# Antibody substitutions against a DUF3489 domain

This antibody Fv covers the N-terminal helix of its target, the loop that follows, and a neighbouring patch running into the acidic C-terminal tail. The target is a DUF3489 domain-containing protein from an uncultured Erythrobacter species. All structures and binding outcomes here are computed, not measured.

Target sequence: MSKKAKLIQLMKRKEGVSLADASKALEWQPHTVRAAISRLRKDGHAIELTNTAKGNRYVLKAGDDA

Starting design: VH: QVQLQESGPGLVEPSGTLSLTCAVSGGSVSGSHWWTWVRQTPGTGLEWIGEIYAGEYPFYNPSLKSRVTISVDKSKNQFSLKLSSVIAADTAAYYCARLGSDSYAFKYWGQGTLVTVSS VL: DIQMTQSPSSLSASVGDRVSITCRASQNIDDDLNWYQQKPGKAPKLLINAANKLQSGVPSRVSGSGSGTDFTLTISSLQSEDFATYYCQQDYSNLYTFGQGTKVEIK

Predicted structure:
């Protein structure tokens, strides 16, 4: 599984993933994680940054059902 | 609304490759959705095989990972399942499905197609 | 793997009966539990997601409850269209697993 696919999997869950946890899991620098997320957003994927008590988390949203 | 339809051979020889296609209408296989294969036998029940996100990123059940490939034909708006080195235990009803937008439940299903592994 | 165990395997009931089906997870899955109905020759139909959230078009006599490891599907007054097999499924992990099914038969 590519690291980009793993990033998608980490963001899939309802709790998403923090930048720090994604960096650790992928063995990427935080700026590399941000760049990958920016590219996925540019490709049309809805990735939201959500504030939680545990900090900011990235959540991948599915498209509409319509 | 999105609709899914499986197609492919109903009979496969042992050690051969099971090959199925799911035609998608009312949505795009390249859309930000999880396009899925699930199978069902009387003995093992329902089993998730794998999925492909947005027509590009496949994820597989570890128990099948060495034998399974899920792929997309964007021009035909279809996604496909190949399962290699089949055995009798691979005889099942095969369904394509899609996850819901606000849940990870299997909300949309094809009608299913029976594949028999027999010589 | 998160194993999902349903009970009973089958039950016989009459129209108007209240029926309950249980599903137990081998570990905590929060409320990440879905219920499906399947009739012979048809694909499963999603009834409930997130333990208790009823899908659009599903009659209110169908309800779900539970969290953690123990979950229940209840049909409060069984109708003829409810004779089917019911499956639970967890989506807590990305390795989705299903219960073995509970067949609800006419008495």
């Amino acid at each position: 599984m590519s690291k980009k696919a793993k990033l998608i999997q980490l963001m899939k869950r309802k709790e998403g993933v923090s930048l720090a946890d994604a960096s650790k899991a992928l063995e990427w620098q935080p700026h590399t994680v941000r760049a990958a997320i920016s590219r996925l957003r540019k490709d049309g994927h809805a990735i939201e940054l959500t504030n939680t008590a545990k900090g900011n988390r990235y959540v991948l949203k599915a498209g509409d059902d319509a | 609304q999105v609709q899914l339809q499986e197609s492919g051979p109903g009979l496969v020889e042992p050690s051969g490759t099971l090959s199925l296609t799911c035609a998608v209408s009312g949505g795009s296989v390249s859309g930000s959705h999880w396009w899925t294969w699930v199978r069902q036998t009387p003995g093992t029940g329902l089993e998730w095989i794998g999925e492909i996100y947005a027509g590009e990123y496949p994820f597989y059940n570890p128990s099948l990972k060495s034998r399974v490939t899920i792929s997309v034909d964007k021009s035909k708006n279809q996604f496909s399942l190949k399962l290699s080195s089949v055995i009798a235990a691979d005889t099942a009803a095969y369904y394509c499905a899609r996850l819901g937008s606000d849940s990870y439940a299997f909300k949309y299903w094809g009608q299913g197609t029976l594949v028999t592994v027999s010589s | 793997d998160i194993q999902m165990t349903q009970s009973p395997s089958s039950l016989s009931a009459s129209v108007g009966d209240r029926v309950s089906i249980t599903c137990r997870a081998s570990q905590n899955i929060d409320d990440d539990l879905n219920w499906y109905q399947q009739k012979p020759g048809k694909a499963p139909k999603l009834l409930i997601n997130a333990a208790n959230k009823l899908q659009s078009g599903v009659p209110s006599r169908v309800s779900g409850s539970g969290s953690g490891t123990d979950f229940t599907l209840t049909i409060s007054s069984l109708q003829s269209e409810d004779f089917a097999t019911y499956y639970c499924q967890q989506d807590y992990s990305n390795l989705y697993t299903f219960g073995q099914g509970t067949k609800v038969e006419i008495k």

Numbering is sequential along each chain. Antibody residues are marked VH or VL, and unmarked residues are the target's. Each variant is built on and compared with the incumbent, the best design so far.

## Variant 1

The substitutions are VH Ala54Val, VH Tyr57Gln and VL Asp91Glu. In that order, the original residues graze His45, lie against Lys4, Ala5 and Ile8, and make a backbone hydrogen bond to Arg13.

Predicted binding is greatly reduced, and no reliable complex emerges. Losing the aromatic ring against the helix is one possible cause.

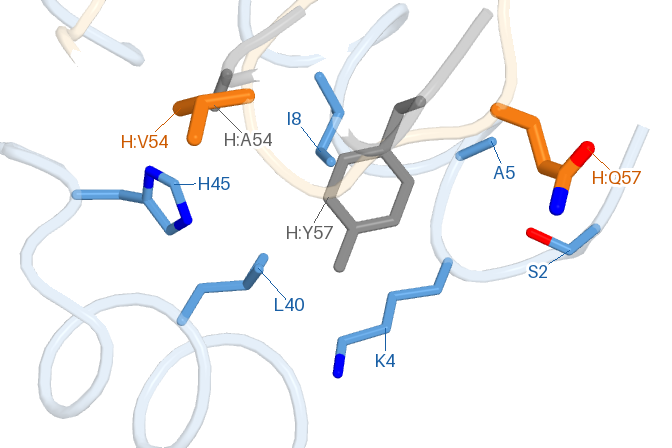
VH Tyr57Gln and VH Ala54Val overlaid on the incumbent's pose near Lys4, Ala5, Ile8 and His45, with old side chains gray, new ones orange and target residues blue. Only one of the repeated predictions is pictured each time, with dashes for its possible hydrogen bonds; the text goes by what most predictions agree on, which may be fewer bonds.

## Variant 2

VH Tyr53Ile and VH Phe59Leu come with VH Ser101Thr and VL Ser93Asn. VH Tyr53 contacts Ile8 and Leu60 and hydrogen-bonds to His45, while VH Phe59 covers Met1, Ala5, Ile8 and Gln9. VH Ser101 hydrogen-bonds to Gly63 and Asp65, and VL Ser93 brushes Arg13.

The result is sharply reduced predicted binding, without a trustworthy pose. The smaller aliphatic residues may cover Ile8 less well than the two rings.

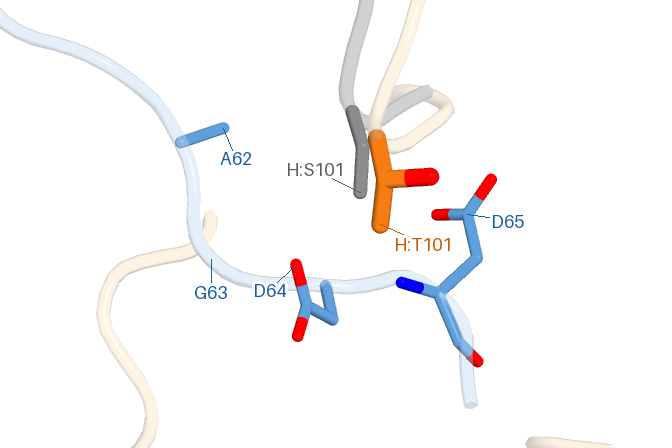
VH Ser101Thr overlaid on the incumbent's pose beside Gly63, Asp64 and Asp65.

## Variant 3

Here VH Tyr53Leu replaces the ring at His45, VH Ser101Ala removes a hydroxyl at the tail, and VL Asn94Pro replaces a residue touching Gln9 and hydrogen-bonding to Arg13.

Predicted binding is again much reduced, and the placement is uncertain. None of the new side chains can hydrogen-bond, which may contribute.

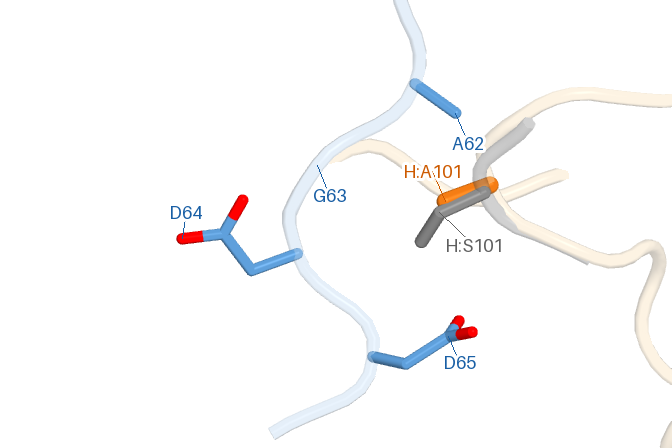
VH Ser101Ala overlaid on the incumbent's pose near Gly63 and Asp65.

## Variant 4

This variant carries VH Gly26Asp, VH Leu99Met and VL Asp91Phe. VH Gly26 has no lasting target contact, VH Leu99 just reaches Lys12, and VL Asp91 has its backbone bond to Arg13.

Predicted binding is improved, and all three carry forward. VH Met99 rests against Lys12, where its flexible chain may suit the lysine's hydrocarbon stem. VL Phe91 only grazes Lys14, and VH Asp26 stays clear. Elsewhere, VH Tyr104 gains contact with Lys14, while VL hydrogen bonds to Arg13 disappear.

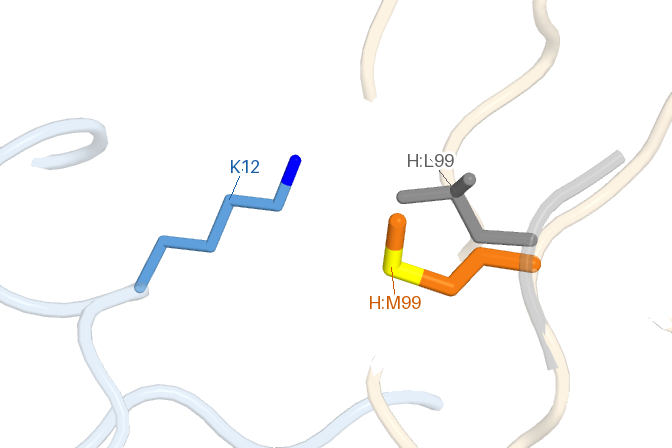
VH Leu99Met beside Lys12.

## Variant 5

Four VH substitutions arrive together: Ser32Leu, Trp34Tyr, Met99Tyr and Tyr104Lys. VH Ser32 hydrogen-bonds to His45 and Gly63. The other three press on Lys12, with VH Trp34 also reaching Leu60 and Ala62, and VH Tyr104 reaching Lys14.

This combination reduces predicted binding. VH Leu32 meets Gly44 and His45 without the hydrogen bonds, and VH Tyr34 misses Leu60. VH Tyr99 still touches Lys12. VH Lys104 keeps a bond to the Lys12 backbone, but its positive charge probably suits this basic patch poorly.

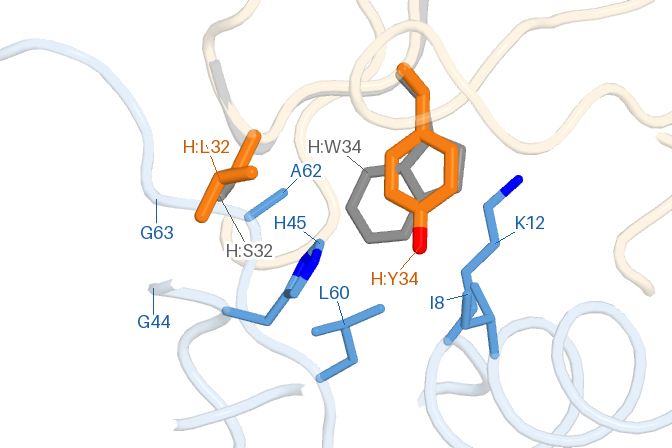
VH Trp34Tyr and VH Ser32Leu among Lys12, His45, Leu60 and Gly63.

## Variant 6

VH Met99Glu changes a neighbour of Lys12, VH Ser101Thr a hydrogen-bonding partner of the tail, and VL Asn94Pro a residue now bonded to the Gln9 backbone.

Predicted binding is essentially unchanged, so the incumbent stays. VH Glu99 forms a salt bridge with Lys12, VH Thr101 preserves the tail bonds, and VL Pro94 sits against Gln9. VH Trp34 trades Leu60 and Ala62 for Ile8. Gains and losses may cancel.

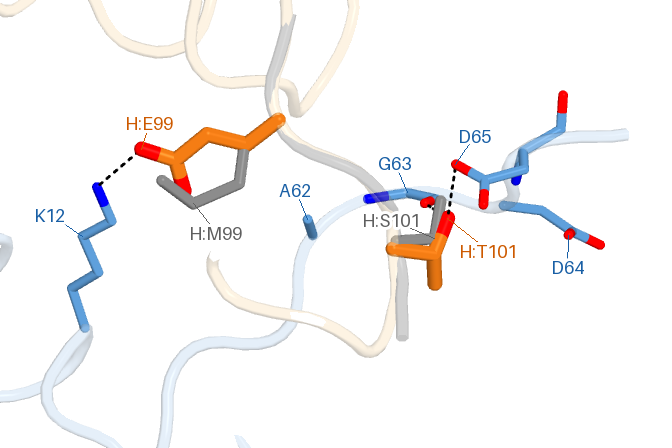
VH Ser101Thr and VH Met99Glu with Lys12, Gly63 and Asp65.

## Variant 7

Next come VH Trp34Gln, VH Ser101His and VL Asp31Glu. The outgoing residues respectively cover Lys12, Leu60 and Ala62, bond to the tail, and form a salt bridge with Lys14.

Predicted binding comes out reduced. VH Gln34 hardly reaches Lys12, VL Glu31 loses the bridge, and VH His101 bonds to the Ala62 and Gly63 backbone instead of Asp65. VH Met99 and VH Tyr104 also lose interactions with Lys12, so a looser hold on that lysine is a plausible cause.

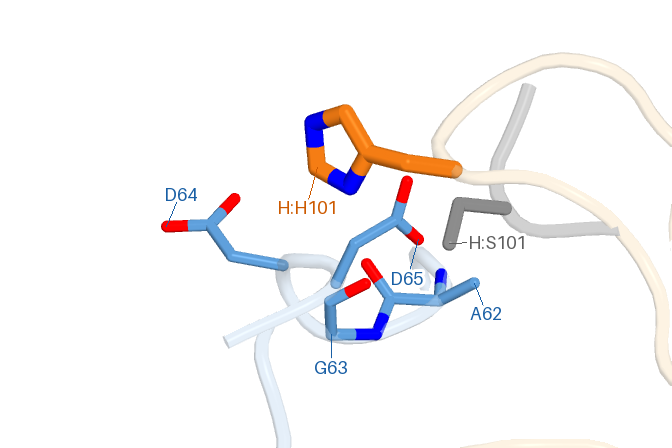
VH Ser101His alongside Ala62, Gly63, Asp64 and Asp65.

## Variant 8

VH Tyr53Asp and VH Phe59Leu replace two rings flanking Ile8, while VH Tyr108Phe removes the hydroxyl from a residue hydrogen-bonded to Asp65.

A large reduction in predicted binding follows, with no dependable pose. Aspartate is short and charged, probably a poor match for nonpolar Ile8 and Leu60.

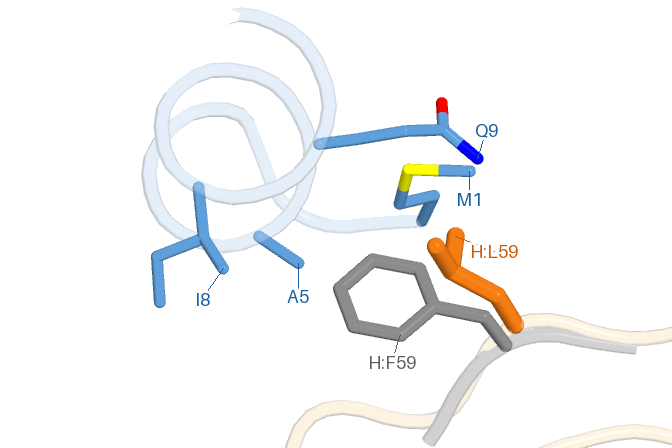
VH Phe59Leu overlaid on the incumbent's pose at Met1, Ala5, Ile8 and Gln9.

## Variant 9

All three substitutions are in VL: Asp30Lys, Asp32Gln and Asn94Leu. VL Asp30 has no persistent contact, VL Asp32 pairs with Lys14, and VL Asn94 bonds to the Gln9 backbone.

The set improves predicted binding and becomes the incumbent. VL Lys30 forms a salt bridge with Glu15, and VL Gln32 hydrogen-bonds to Glu15 while touching Lys14. VL Leu94 spreads across Gln9, Lys12 and Arg13. Both charge matching at Glu15 and burial of these long side chains could help.

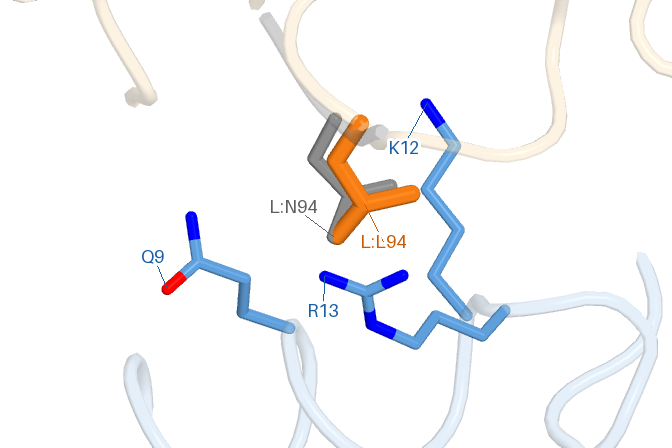
VL Asn94Leu beside Gln9, Lys12 and Arg13.

## Variant 10

VH Tyr53Ala and VH Phe59Leu shrink the rings around Ile8. VL Ser93Arg enlarges a residue skimming Arg13, and VL Leu94Trp one lying across Gln9, Lys12 and Arg13.

Predicted binding is heavily reduced, leaving no credible complex to inspect. Lost aromatic packing, crowding, or repulsion from Arg13 could each be responsible.

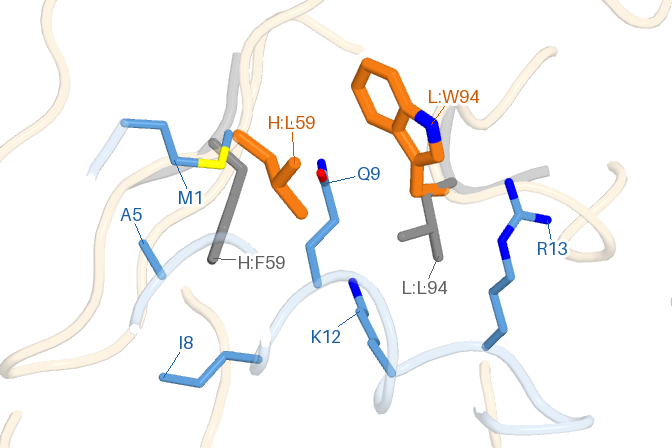
VL Leu94Trp and VH Phe59Leu overlaid on the incumbent's pose near Ile8, Gln9, Lys12 and Arg13.

## Variant 11

VH Ser101Thr, at the tail's hydrogen bonds, is joined by VL Gln32Asp and VL Leu94Pro. VL Gln32 contacts Lys14 and Glu15, and VL Leu94 spans Gln9, Lys12 and Arg13.

Here predicted binding is reduced. VH Thr101 keeps most tail bonds. VL Asp32 regains the Lys14 bridge but sits near like-charged Glu15, and VL Pro94 touches only Gln9. The same threonine and proline appear without net cost in variant 6, so the loss probably comes from giving up the glutamine and leucine.

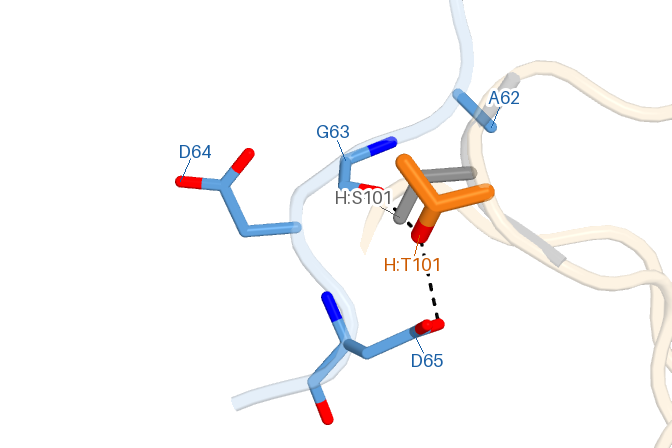
VH Ser101Thr next to Gly63, Asp64 and Asp65.

## Variant 12

This set is VH Ser32Phe, VH Glu51Pro, VL Ser93Lys and VL Leu94Ile. VH Ser32 bonds to Gly63 through its backbone, and VH Glu51 forms a salt bridge with Lys12. VL Ser93 skims Arg13, and VL Leu94 covers Gln9, Lys12 and Arg13.

Predicted binding is strongly reduced. VH Phe32 keeps the backbone bond and adds Gly44 and His45, but VH Pro51 and VL Lys93 make no stable contact, and VL Ile94 misses Arg13. The lost salt bridge is a leading suspect, and proline may also distort the VH strand.

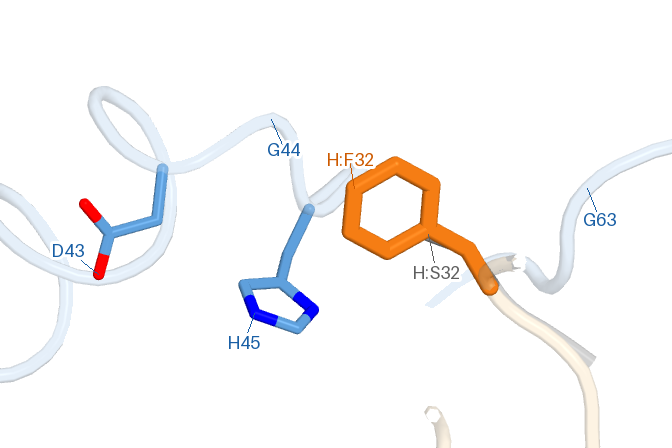
VH Ser32Phe near Gly44, His45 and Gly63.

## Variant 13

VH Tyr53Gly removes the side chain touching Ile8, His45 and Leu60, and VH Tyr57Ser shortens the one on Lys4, Ala5 and Ile8. VL Ser93Leu sits marginally against Arg13.

The variant shows greatly reduced predicted binding and cannot be placed reliably. Glycine and serine presumably leave too much of the tyrosines' space empty.

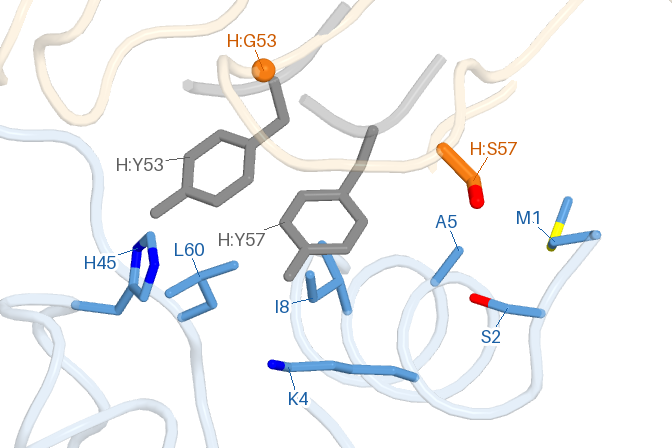
VH Tyr57Ser and VH Tyr53Gly overlaid on the incumbent's pose by Lys4, Ile8, His45 and Leu60.

## Variant 14

VH Glu51Arg reverses the charge paired with Lys12. It comes with VH Ala54Val and VL Phe91Leu, whose original residues lightly touch His45 and Lys14 respectively.

Predicted binding is severely reduced, with no convincing pose. Repulsion from Lys12 is plausible, but VH Ala54Val also features in variant 1 and may share the blame.

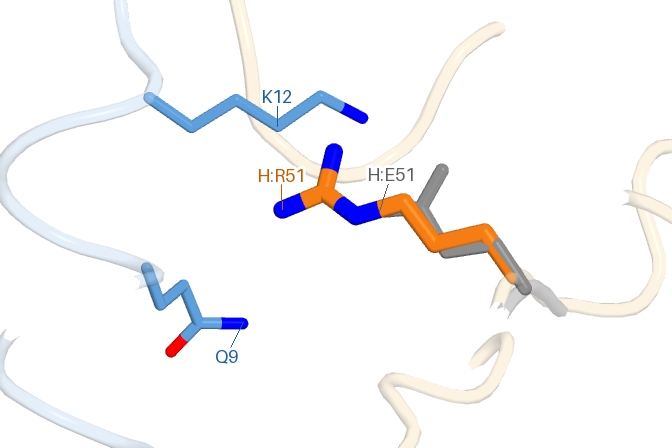
VH Glu51Arg overlaid on the incumbent's pose near Gln9 and Lys12.

## Variant 15

The substitutions are VH Tyr53Asn, at Ile8, His45 and Leu60, VH Tyr104Trp, and VL Phe91Tyr. VH Tyr104 bonds to the Lys12 backbone and lies along Lys12, Arg13 and Lys14, while VL Phe91 grazes Lys14.

Predicted binding is reduced by a wide margin, and the antibody shifts. VH Asn53 touches only His45, and VL Tyr91 loses contact. VH Trp104 moves toward Leu60, Lys61 and Ala62 without the Lys12 bond. Loosening both anchors may explain the shift.

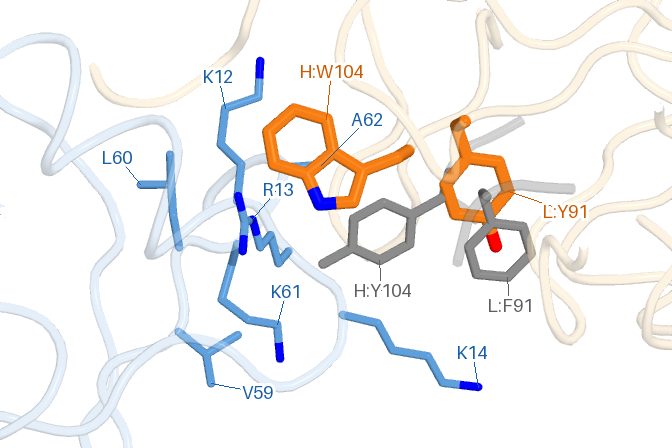
VH Tyr104Trp and VL Phe91Tyr with Lys12, Lys14, Leu60 and Ala62.

## Variant 16

This VH set comprises Ser32Ala, Trp34Phe, Met99His and Ser103Leu. VH Ser32 has its backbone bond to Gly63, VH Trp34 covers Lys12, Leu60 and Ala62, VH Met99 touches Lys12, and VH Ser103 has no regular contact.

Predicted binding is improved, and all four are kept. VH Leu103 now nestles against Lys12, Leu60, Lys61 and Ala62. VH Phe34 retains Lys12 and Leu60, VH Ala32 keeps the backbone bond, and VH His99 only brushes Ala62. The leucine's added nonpolar contact may outweigh the tail interactions that VH Ser101 loses.

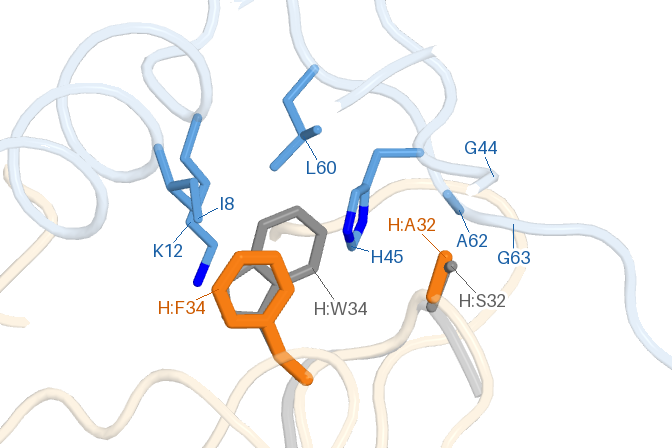
VH Trp34Phe and VH Ser32Ala near Lys12, Leu60, Ala62 and Gly63.

## The resulting design

Variant 16 is the overall best and retains the substitutions of variants 4 and 9. Its predicted binding is greatly improved over the start, and its interface is modelled with confidence.

Final design: VH: QVQLQESGPGLVEPSGTLSLTCAVSDGSVSGAHFWTWVRQTPGTGLEWIGEIYAGEYPFYNPSLKSRVTISVDKSKNQFSLKLSSVIAADTAAYYCARHGSDLYAFKYWGQGTLVTVSS VL: DIQMTQSPSSLSASVGDRVSITCRASQNIKDQLNWYQQKPGKAPKLLINAANKLQSGVPSRVSGSGSGTDFTLTISSLQSEDFATYYCQQFYSLLYTFGQGTKVEIK

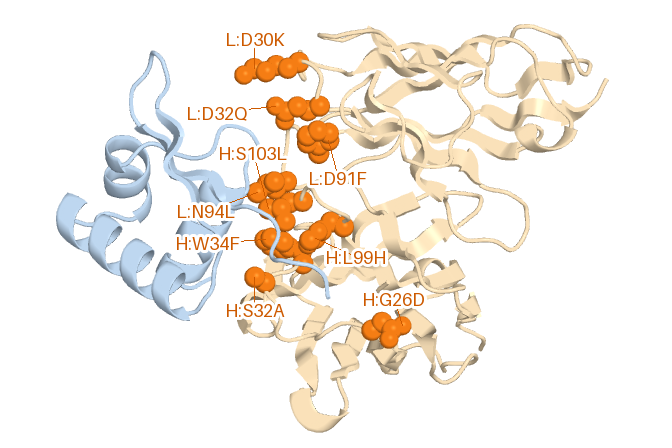
The whole final complex, with the target pale blue, the antibody pale orange and side chains that differ from the start as orange spheres.

## What the predictions favor

No substitution is tested alone, so these preferences are inferences. Around Ile8 and His45, the predictions favor aromatic rings at VH 53, 57 and 59. Every variant replacing VH Tyr53 has far weaker predicted binding, while evidence for the other two is less direct.

Lys12 appears to want both polar and nonpolar partners: VH Glu51 for its charge, hydrogen bonds from VH Tyr104 and VL Tyr96, and packing from VH Phe34, VH Leu103 and VL Leu94. The two VH hydrophobes also cover Leu60. Beside Lys14 and Glu15, neutral glutamine at VL 32 seems preferable to aspartate. The tail is held by backbone bonding from VH Ala32, contacts from VH His33, and a salt bridge between VH Arg98 and Asp65.

The predictions argue against shrinking the rings on the helix, removing the acid at VH 51, or putting positive charge at VH 51 or 104 beside Lys12.